Design review of an antibody Fv against a cyclophilin-like protein

The target is a cyclophilin-like domain-containing protein from Gammaproteobacteria.

Target sequence: MKIIFDVDGQQIPATLEETPAGRAFADMLPLDLELIDFGGGVEKIADLPGSLPDETASKGVKPVAGDITYYAPWGNLAIFRKGFQHASGLVRLGQFDADFSAIDRSGPINITIESAD

Starting heavy and light chains, each numbered sequentially: VH: EVQLVESGGGLVQPGGSLRLSCAASGFTFSDYNMNWVRQAPGKGLEWVSWIHSEGYLKYYADSVKGRFTISRDNAKNSLSLQMNSLRDEDTAVYYCARSPSTDYDLGMDVWGQGTTVTVSS VL: DIQMTQSPSSVSASVGDRVTITCRASQGILDFLAWYQQKPGKAPKFLIYAADNLESGVPSRFSGSGSGTDFTLTISSLQPEDFATYYCLQYYKFPFTFGGGTKVEIK

Computed backbone of the complex, before any changes:
Amino acid sequence: MKIIFDVDGQQIPATLEETPAGRAFADMLPLDLELIDFGGGVEKIADLPGSLPDETASKGVKPVAGDITYYAPWGNLAIFRKGFQHASGLVRLGQFDADFSAIDRSGPINITIESAD
Amino acid sequence: EVQLVESGGGLVQPGGSLRLSCAASGFTFSDYNMNWVRQAPGKGLEWVSWIHSEGYLKYYADSVKGRFTISRDNAKNSLSLQMNSLRDEDTAVYYCARSPSTDYDLGMDVWGQGTTVTVSS
Amino acid sequence: DIQMTQSPSSVSASVGDRVTITCRASQGILDFLAWYQQKPGKAPKFLIYAADNLESGVPSRFSGSGSGTDFTLTISSLQPEDFATYYCLQYYKFPFTFGGGTKVEIK
């Protein structure tokens, strides 16, 4: 399932997983979000307007750069700029398909997320 | 050495206000989320408030919501708690405590020694 | 809010005893549970995170277990310095909540 992140007119393609969480996230689109730094610059996070299915949260994930995830306990979108150790509570939603340097920077970032169809 | 030192406790009347401070040293303060936790005399621990490492997000216990404001000044390595409309049940030792900003699993790893707030007529 | 029910509220024990303390969450919290030790007049000391991970410098006689709603702290052979009050903390969702505490006393 293809989506687009728009950062000041720069469009970055991403692919969502065909999971209950990925489909639920796609159903929330379009979204206007402010991404903020978290974890000393390892992540960009934003609150979501609702909860996503979290059945796999107990297994967690080991994030890599470009992962688009959901942190079930706090209900936030979490985009990883760098790899990190395995973390319970994370649910992978998808990954960026291309260079995401427009998001991979410090400081608050306003974004729009839309379906690619 | 990682240290947190609280100050600003004291005696105050019900309905009054008090501002607590926490001075941080021995680590890069701006990398860490911070908490306030309190303990009433002879009672258990109660989490009070949390603030994001850059101050973007703040959360409060229901018992203090609307009356207490957490804040930080990363240039001064300082955490603060503004307490307004104080009540008898706010009497406690107040601790500041550090949470790692990148590790969702860790809780609160470093604590100060606390400062005492007494709300009494 | 997530309620944390800690038991027992106190236990009398001798040096060398095995001590078991339990914490029950009012809803599932995965493994987002920490354990703290507190001595009179002192700040709490971080013992265990993620239910079963010992913080650096914590003696191996301390262990944690559990996930979901039921959690246990075990001291395998109680030492004189272990007489203290122990608290669990859930950090799964705000507001973070502590258990009521378990005081471990000299028999």

Every structure and outcome here is a computed prediction, not a laboratory measurement.

In the heavy Tyr104→Phe candidate, predicted binding is about as strong as in the starting design, which remains the current lead. This CDR-H3 tyrosine lies against target Phe38, Glu43, Tyr71 and Trp74 and hydrogen-bonds to Glu43. Phenylalanine, lacking the hydroxyl, settles against target Tyr71, Phe84, Ala87 and Leu90, while heavy Trp50 gains target Phe38. The new nonpolar packing may offset the lost bond.

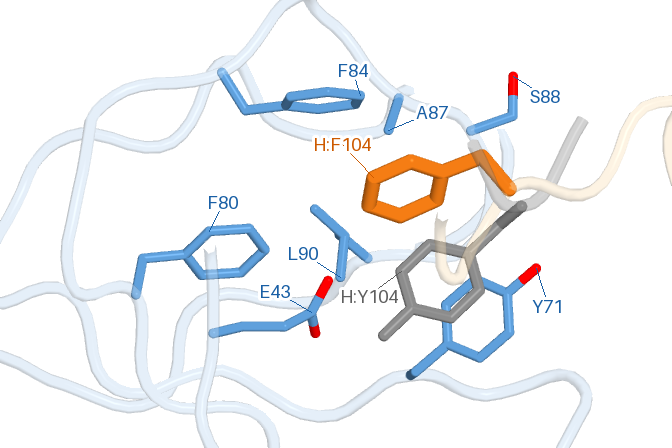
Heavy Tyr104→Phe, with the old side chain in gray, the new in orange, and target residues including Glu43, Tyr71 and Phe84 in blue. The close-ups each come from a single predicted structure, whose polar contacts are dashed; the text goes by what most predictions agree on, which may be fewer bonds.

The candidate carrying heavy Tyr56→Arg is predicted to bind less well than the current lead. The CDR-H2 tyrosine rests on target Ile36 and Pro108, whereas arginine cannot be placed reliably. A flexible, charged side chain is probably a poor substitute for a ring on this nonpolar patch.

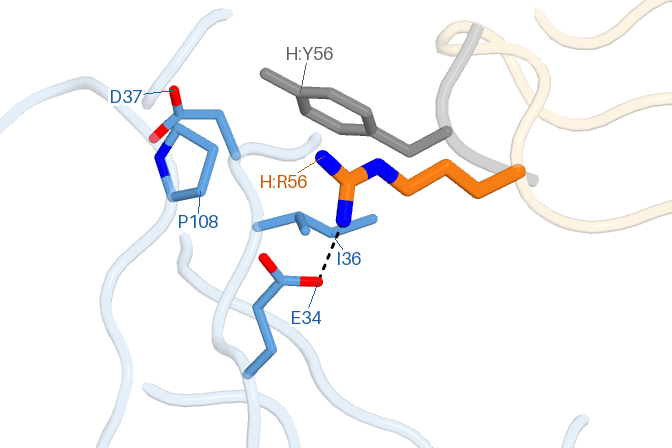
Heavy Tyr56→Arg with target Glu34, Ile36, Asp37 and Pro108.

According to the structural model, light Tyr92→Lys decreases binding. In CDR-L3, tyrosine covers target Pro73, and aromatic rings often pair well with proline. The position of lysine is uncertain, so loss of that pairing is only a likely explanation.

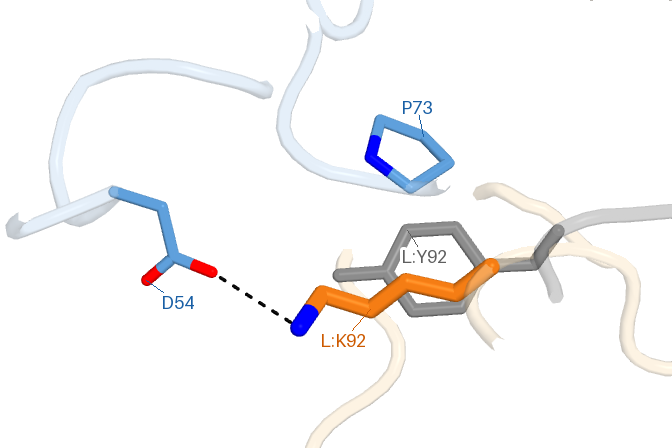
Light Tyr92→Lys with target Asp54 and Pro73.

Heavy Asp105→Gln, placed in the current lead, shifts predicted binding unfavorably. The CDR-H3 aspartate only grazes target Ala87 and Ser88, and the longer, neutral glutamine has no dependable placement. These contacts do not explain the loss.

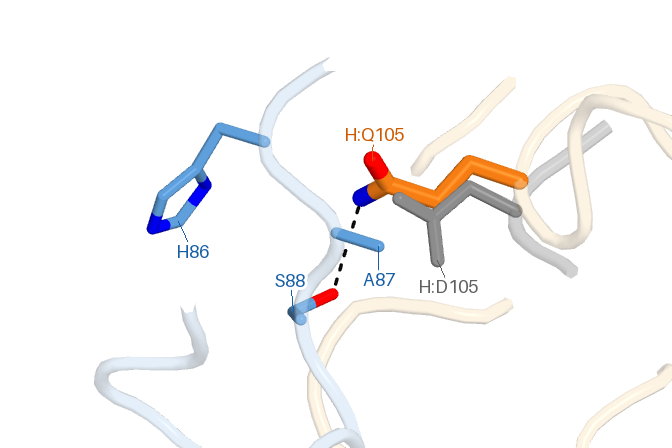
Heavy Asp105→Gln with target His86, Ala87 and Ser88.

In the light Leu30→Val candidate, modelled binding is weaker than in the current lead. Leucine reaches from CDR-L1 to Ala57 and Ser58 in a target helix. The shorter valine may fall short of them, although its modelled position is too uncertain to confirm this.

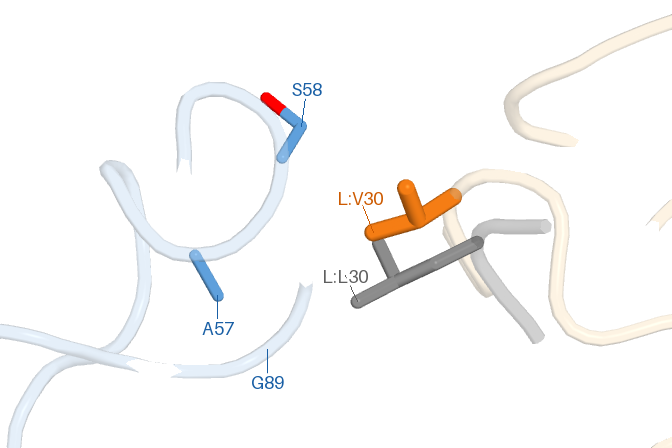
Light Leu30→Val with target Ala57, Ser58 and Gly89.

With heavy Leu57→Tyr, the antibody underperforms the current lead in predicted binding. This CDR-H2 leucine makes a hydrophobic contact with Ile36 on a target strand. Tyrosine finds no clear arrangement, and its larger, polar-tipped ring may fit the space poorly.

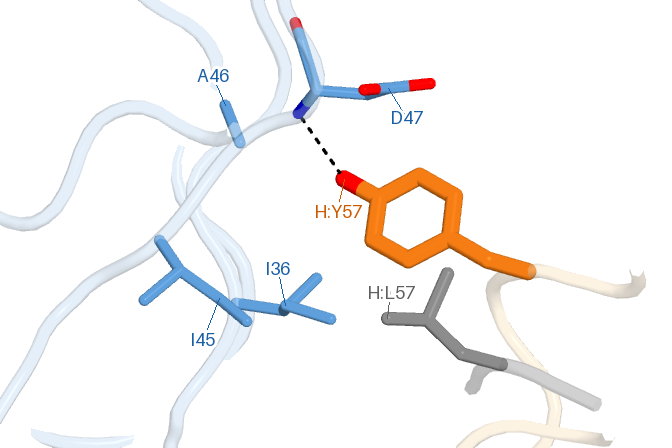
Heavy Leu57→Tyr with target Ile36, Ile45 and Asp47.

By the model's account, heavy His52→Ser greatly increases binding, and this candidate becomes the current lead. The CDR-H2 histidine touches target Ile36 and Phe38 and hydrogen-bonds to the backbone of target Asp37. Serine keeps only the Phe38 contact, and heavy Ser101 loses its backbone bond to target Gly39. In exchange, heavy Trp50 meets target Phe38, and heavy Glu54 meets target Asp37 and Phe38. The smaller residue seems to let its neighbors close in on this strand, which may outweigh the lost bonds.

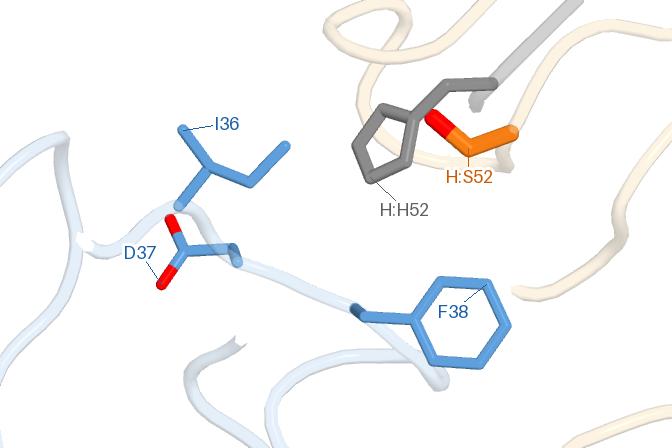
Heavy His52→Ser with target Ile36, Asp37 and Phe38.

Introducing heavy Ser53→Ala leaves predicted binding about where it was, and the change is not kept. The CDR-H2 serine merely brushes target Gly40, and alanine makes no lasting contact, so the hydroxyl appears dispensable. Elsewhere, heavy Thr102 gains packing with target Phe84 while heavy Tyr104 loses it with target Leu90.

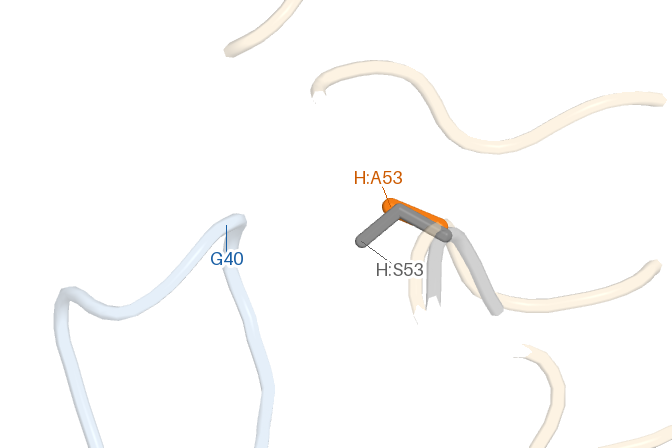
Heavy Ser53→Ala with target Gly40.

In the light Lys93→Phe candidate, binding is expected to be weaker than in the current lead. The CDR-L3 lysine lies against target Pro73. Phenylalanine meets target Trp74 instead, while light Phe32 picks up Pro73. The exchange looks chemically reasonable, and the contacts give no clear reason for the decline.

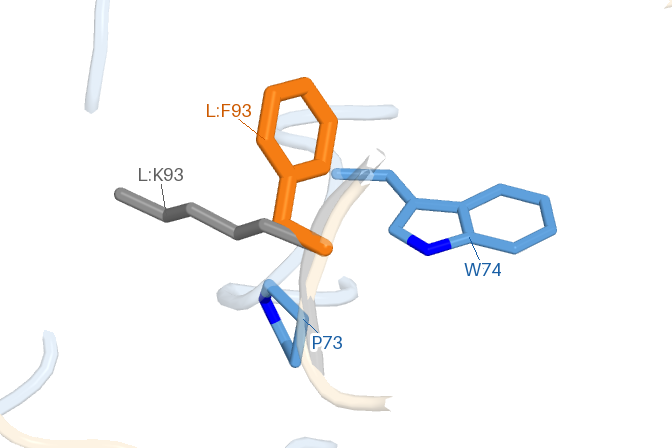
Light Lys93→Phe with target Pro73 and Trp74.

The candidate carrying heavy Leu57→Asp falls far below the current lead in predicted binding. Leucine still sits against target Ile36, whereas the placement of aspartate is unresolved. Burying a charge there would probably be costly. Together with the tyrosine result, this suggests a preference for a medium-sized aliphatic side chain.

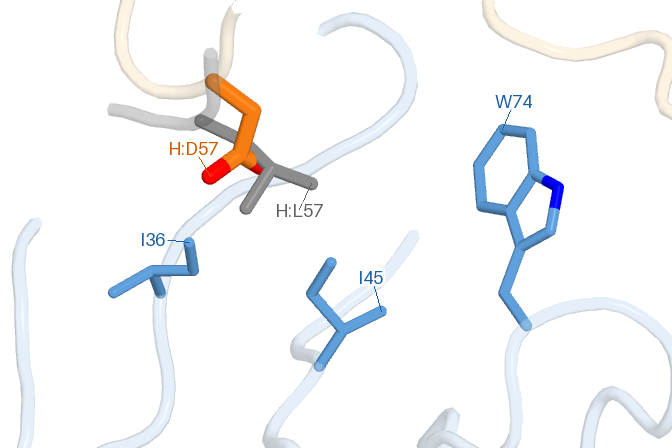
Heavy Leu57→Asp with target Ile36, Ile45 and Trp74.

The model indicates that heavy Thr102→Asn increases binding, so it joins heavy Ser52 in the current lead. The CDR-H3 threonine only skims target Gly39 and Phe84. Asparagine packs against Gly39 and forms a backbone-to-backbone hydrogen bond with it. Heavy Asp103 also reaches that glycine, although heavy Tyr104 loses target Leu90. Since the bond uses main-chain atoms, asparagine may help by favoring a loop shape that the β-branched threonine resists.

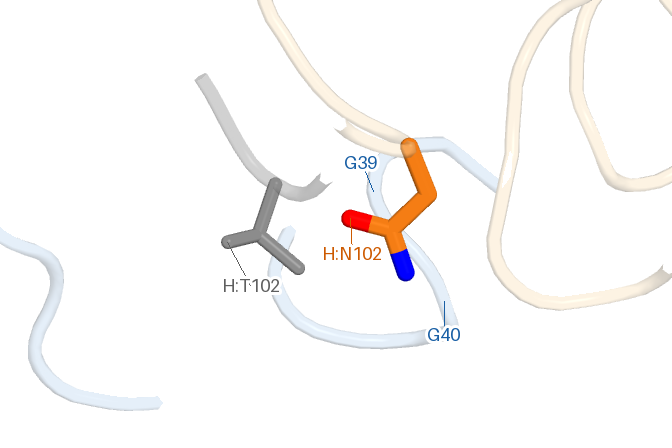
Heavy Thr102→Asn with target Gly39 and Gly40, the earlier binder superimposed on the new pose.

Light Phe94→Val, made in the current lead, moves computed binding in an unfavorable direction. The CDR-L3 phenylalanine leans on target Trp74, while valine holds no consistent contact with the target. Losing that packing is the likely cost.

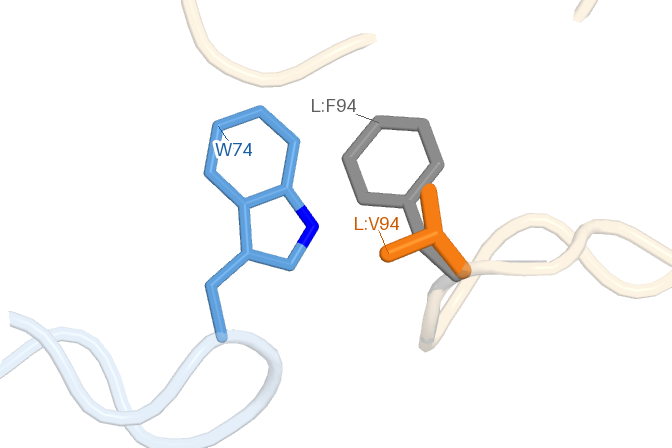
Light Phe94→Val with target Trp74.

In the heavy Ser52→Ile candidate, predicted binding is far weaker than in the current lead. Serine fits against target Phe38, but isoleucine cannot be positioned with confidence. Both histidine and isoleucine fare much worse than serine, which suggests that there is little room here.

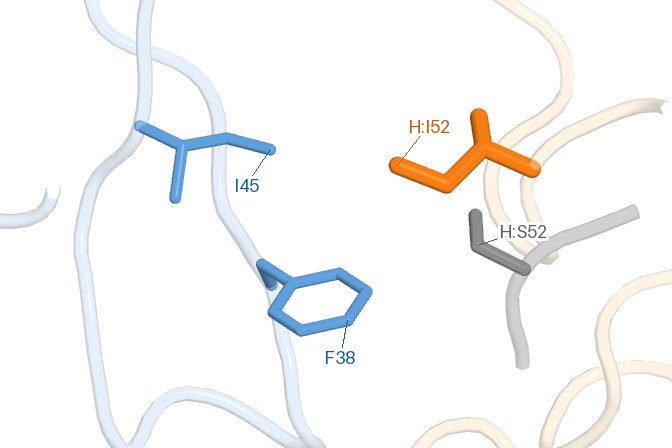
Heavy Ser52→Ile with target Phe38 and Ile45.

With light Tyr92→Ile, the antibody trails the current lead in modelled binding. Isoleucine retains the contact with target Pro73 and even adds a hydrogen bond from its backbone to target Trp74, so the contacts alone do not account for the result. As lysine also loses here, the broad tyrosine ring may be what matters.

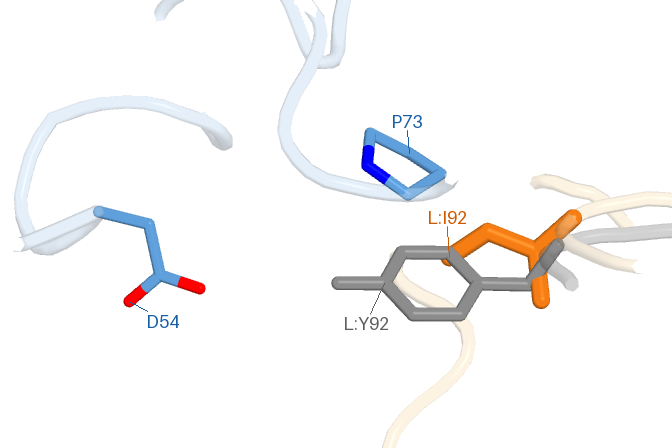
Light Tyr92→Ile with target Asp54 and Pro73.

According to the prediction, heavy Asp103→Ile decreases binding. The CDR-H3 aspartate contacts target Phe38, Gly39 and Phe84, close to the like charge of target Glu43. Isoleucine removes that repulsion and lies against target Phe38, Val42, Glu43, Phe80 and Phe84. However, hydrogen bonds disappear between heavy Glu54 and the target Gly39 backbone, and between heavy Tyr104 and target Asn76. The added packing apparently fails to repay those losses.

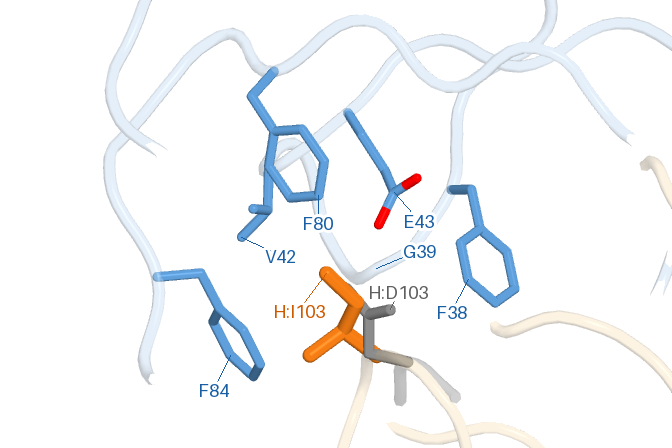
Heavy Asp103→Ile with target Phe38, Gly39, Glu43 and Phe84.

Placing heavy Lys58→Ile in the current lead leaves expected binding roughly unchanged, and it is not carried forward. Neither residue at this CDR-H2 position stays in touch with the target, which probably explains why removing the charge matters so little.

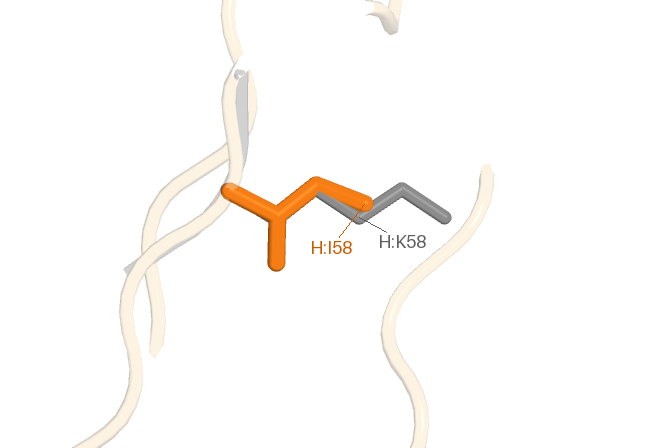
Heavy Lys58→Ile, with no target residue near enough to draw.

In the light Phe94→Pro candidate, predicted binding is about as strong as in the current lead, which keeps phenylalanine. Proline preserves the contact with target Trp74, which also gains packing from heavy Tyr59 and a hydrogen bond from the light Tyr92 backbone. Set beside the valine result, this suggests that engaging the tryptophan matters more than being aromatic.

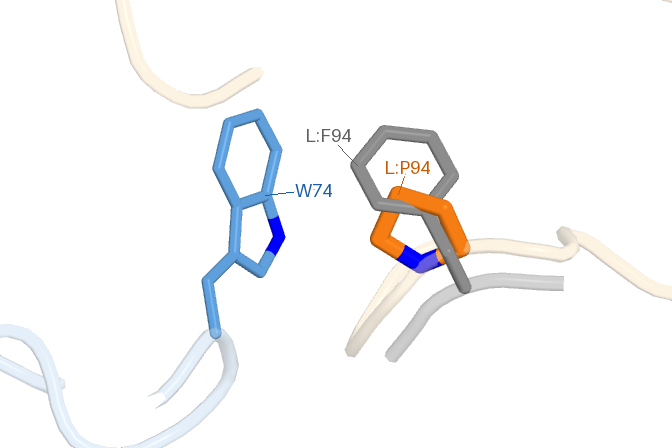
Light Phe94→Pro with target Trp74.

The best design overall carries heavy His52→Ser/Thr102→Asn. It is predicted to bind far better than the starting design, with moderate confidence in the modelled interface.

Final sequences: VH: EVQLVESGGGLVQPGGSLRLSCAASGFTFSDYNMNWVRQAPGKGLEWVSWISSEGYLKYYADSVKGRFTISRDNAKNSLSLQMNSLRDEDTAVYYCARSPSNDYDLGMDVWGQGTTVTVSS VL: DIQMTQSPSSVSASVGDRVTITCRASQGILDFLAWYQQKPGKAPKFLIYAADNLESGVPSRFSGSGSGTDFTLTISSLQPEDFATYYCLQYYKFPFTFGGGTKVEIK

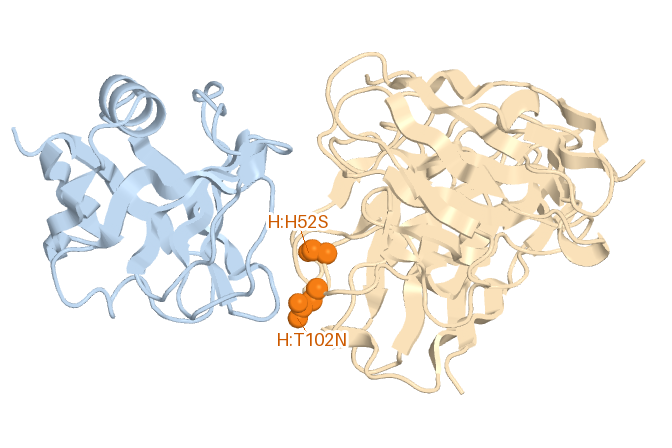
The whole final complex, with the target in pale blue, the antibody in pale orange, and the heavy Ser52 and Asn102 side chains as orange spheres.

The predictions favor a heavy chain that fits closely around target Ile36 through Gly40. In CDR-H2, that means a small residue such as serine at heavy 52, an aliphatic leucine at heavy 57 against target Ile36 and Phe38, and tyrosine over arginine at heavy 56. Alongside them, heavy Trp50 spans target Phe38 and Trp74, and heavy Glu54 bonds to the backbone of target Gly39 and Gly40. In CDR-H3, heavy Asn102 and Asp103 are preferred against target Gly39, while either tyrosine or phenylalanine serves at heavy 104 near target Tyr71, at least in the starting design.

On the light chain, the predictions favor Tyr92 and Lys93 against target Pro73, phenylalanine or proline at light 94 against target Trp74, and light Leu30 beside target Ser58. Heavy 53 and 58 tolerate the changes tried, whereas heavy Asp105 is best retained despite its faint contacts. The changes to avoid are bulk at heavy 52, a negative charge or large ring at heavy 57, valine at light 30 or 94, and extra hydrophobic packing at heavy 103 that comes at the expense of nearby hydrogen bonds.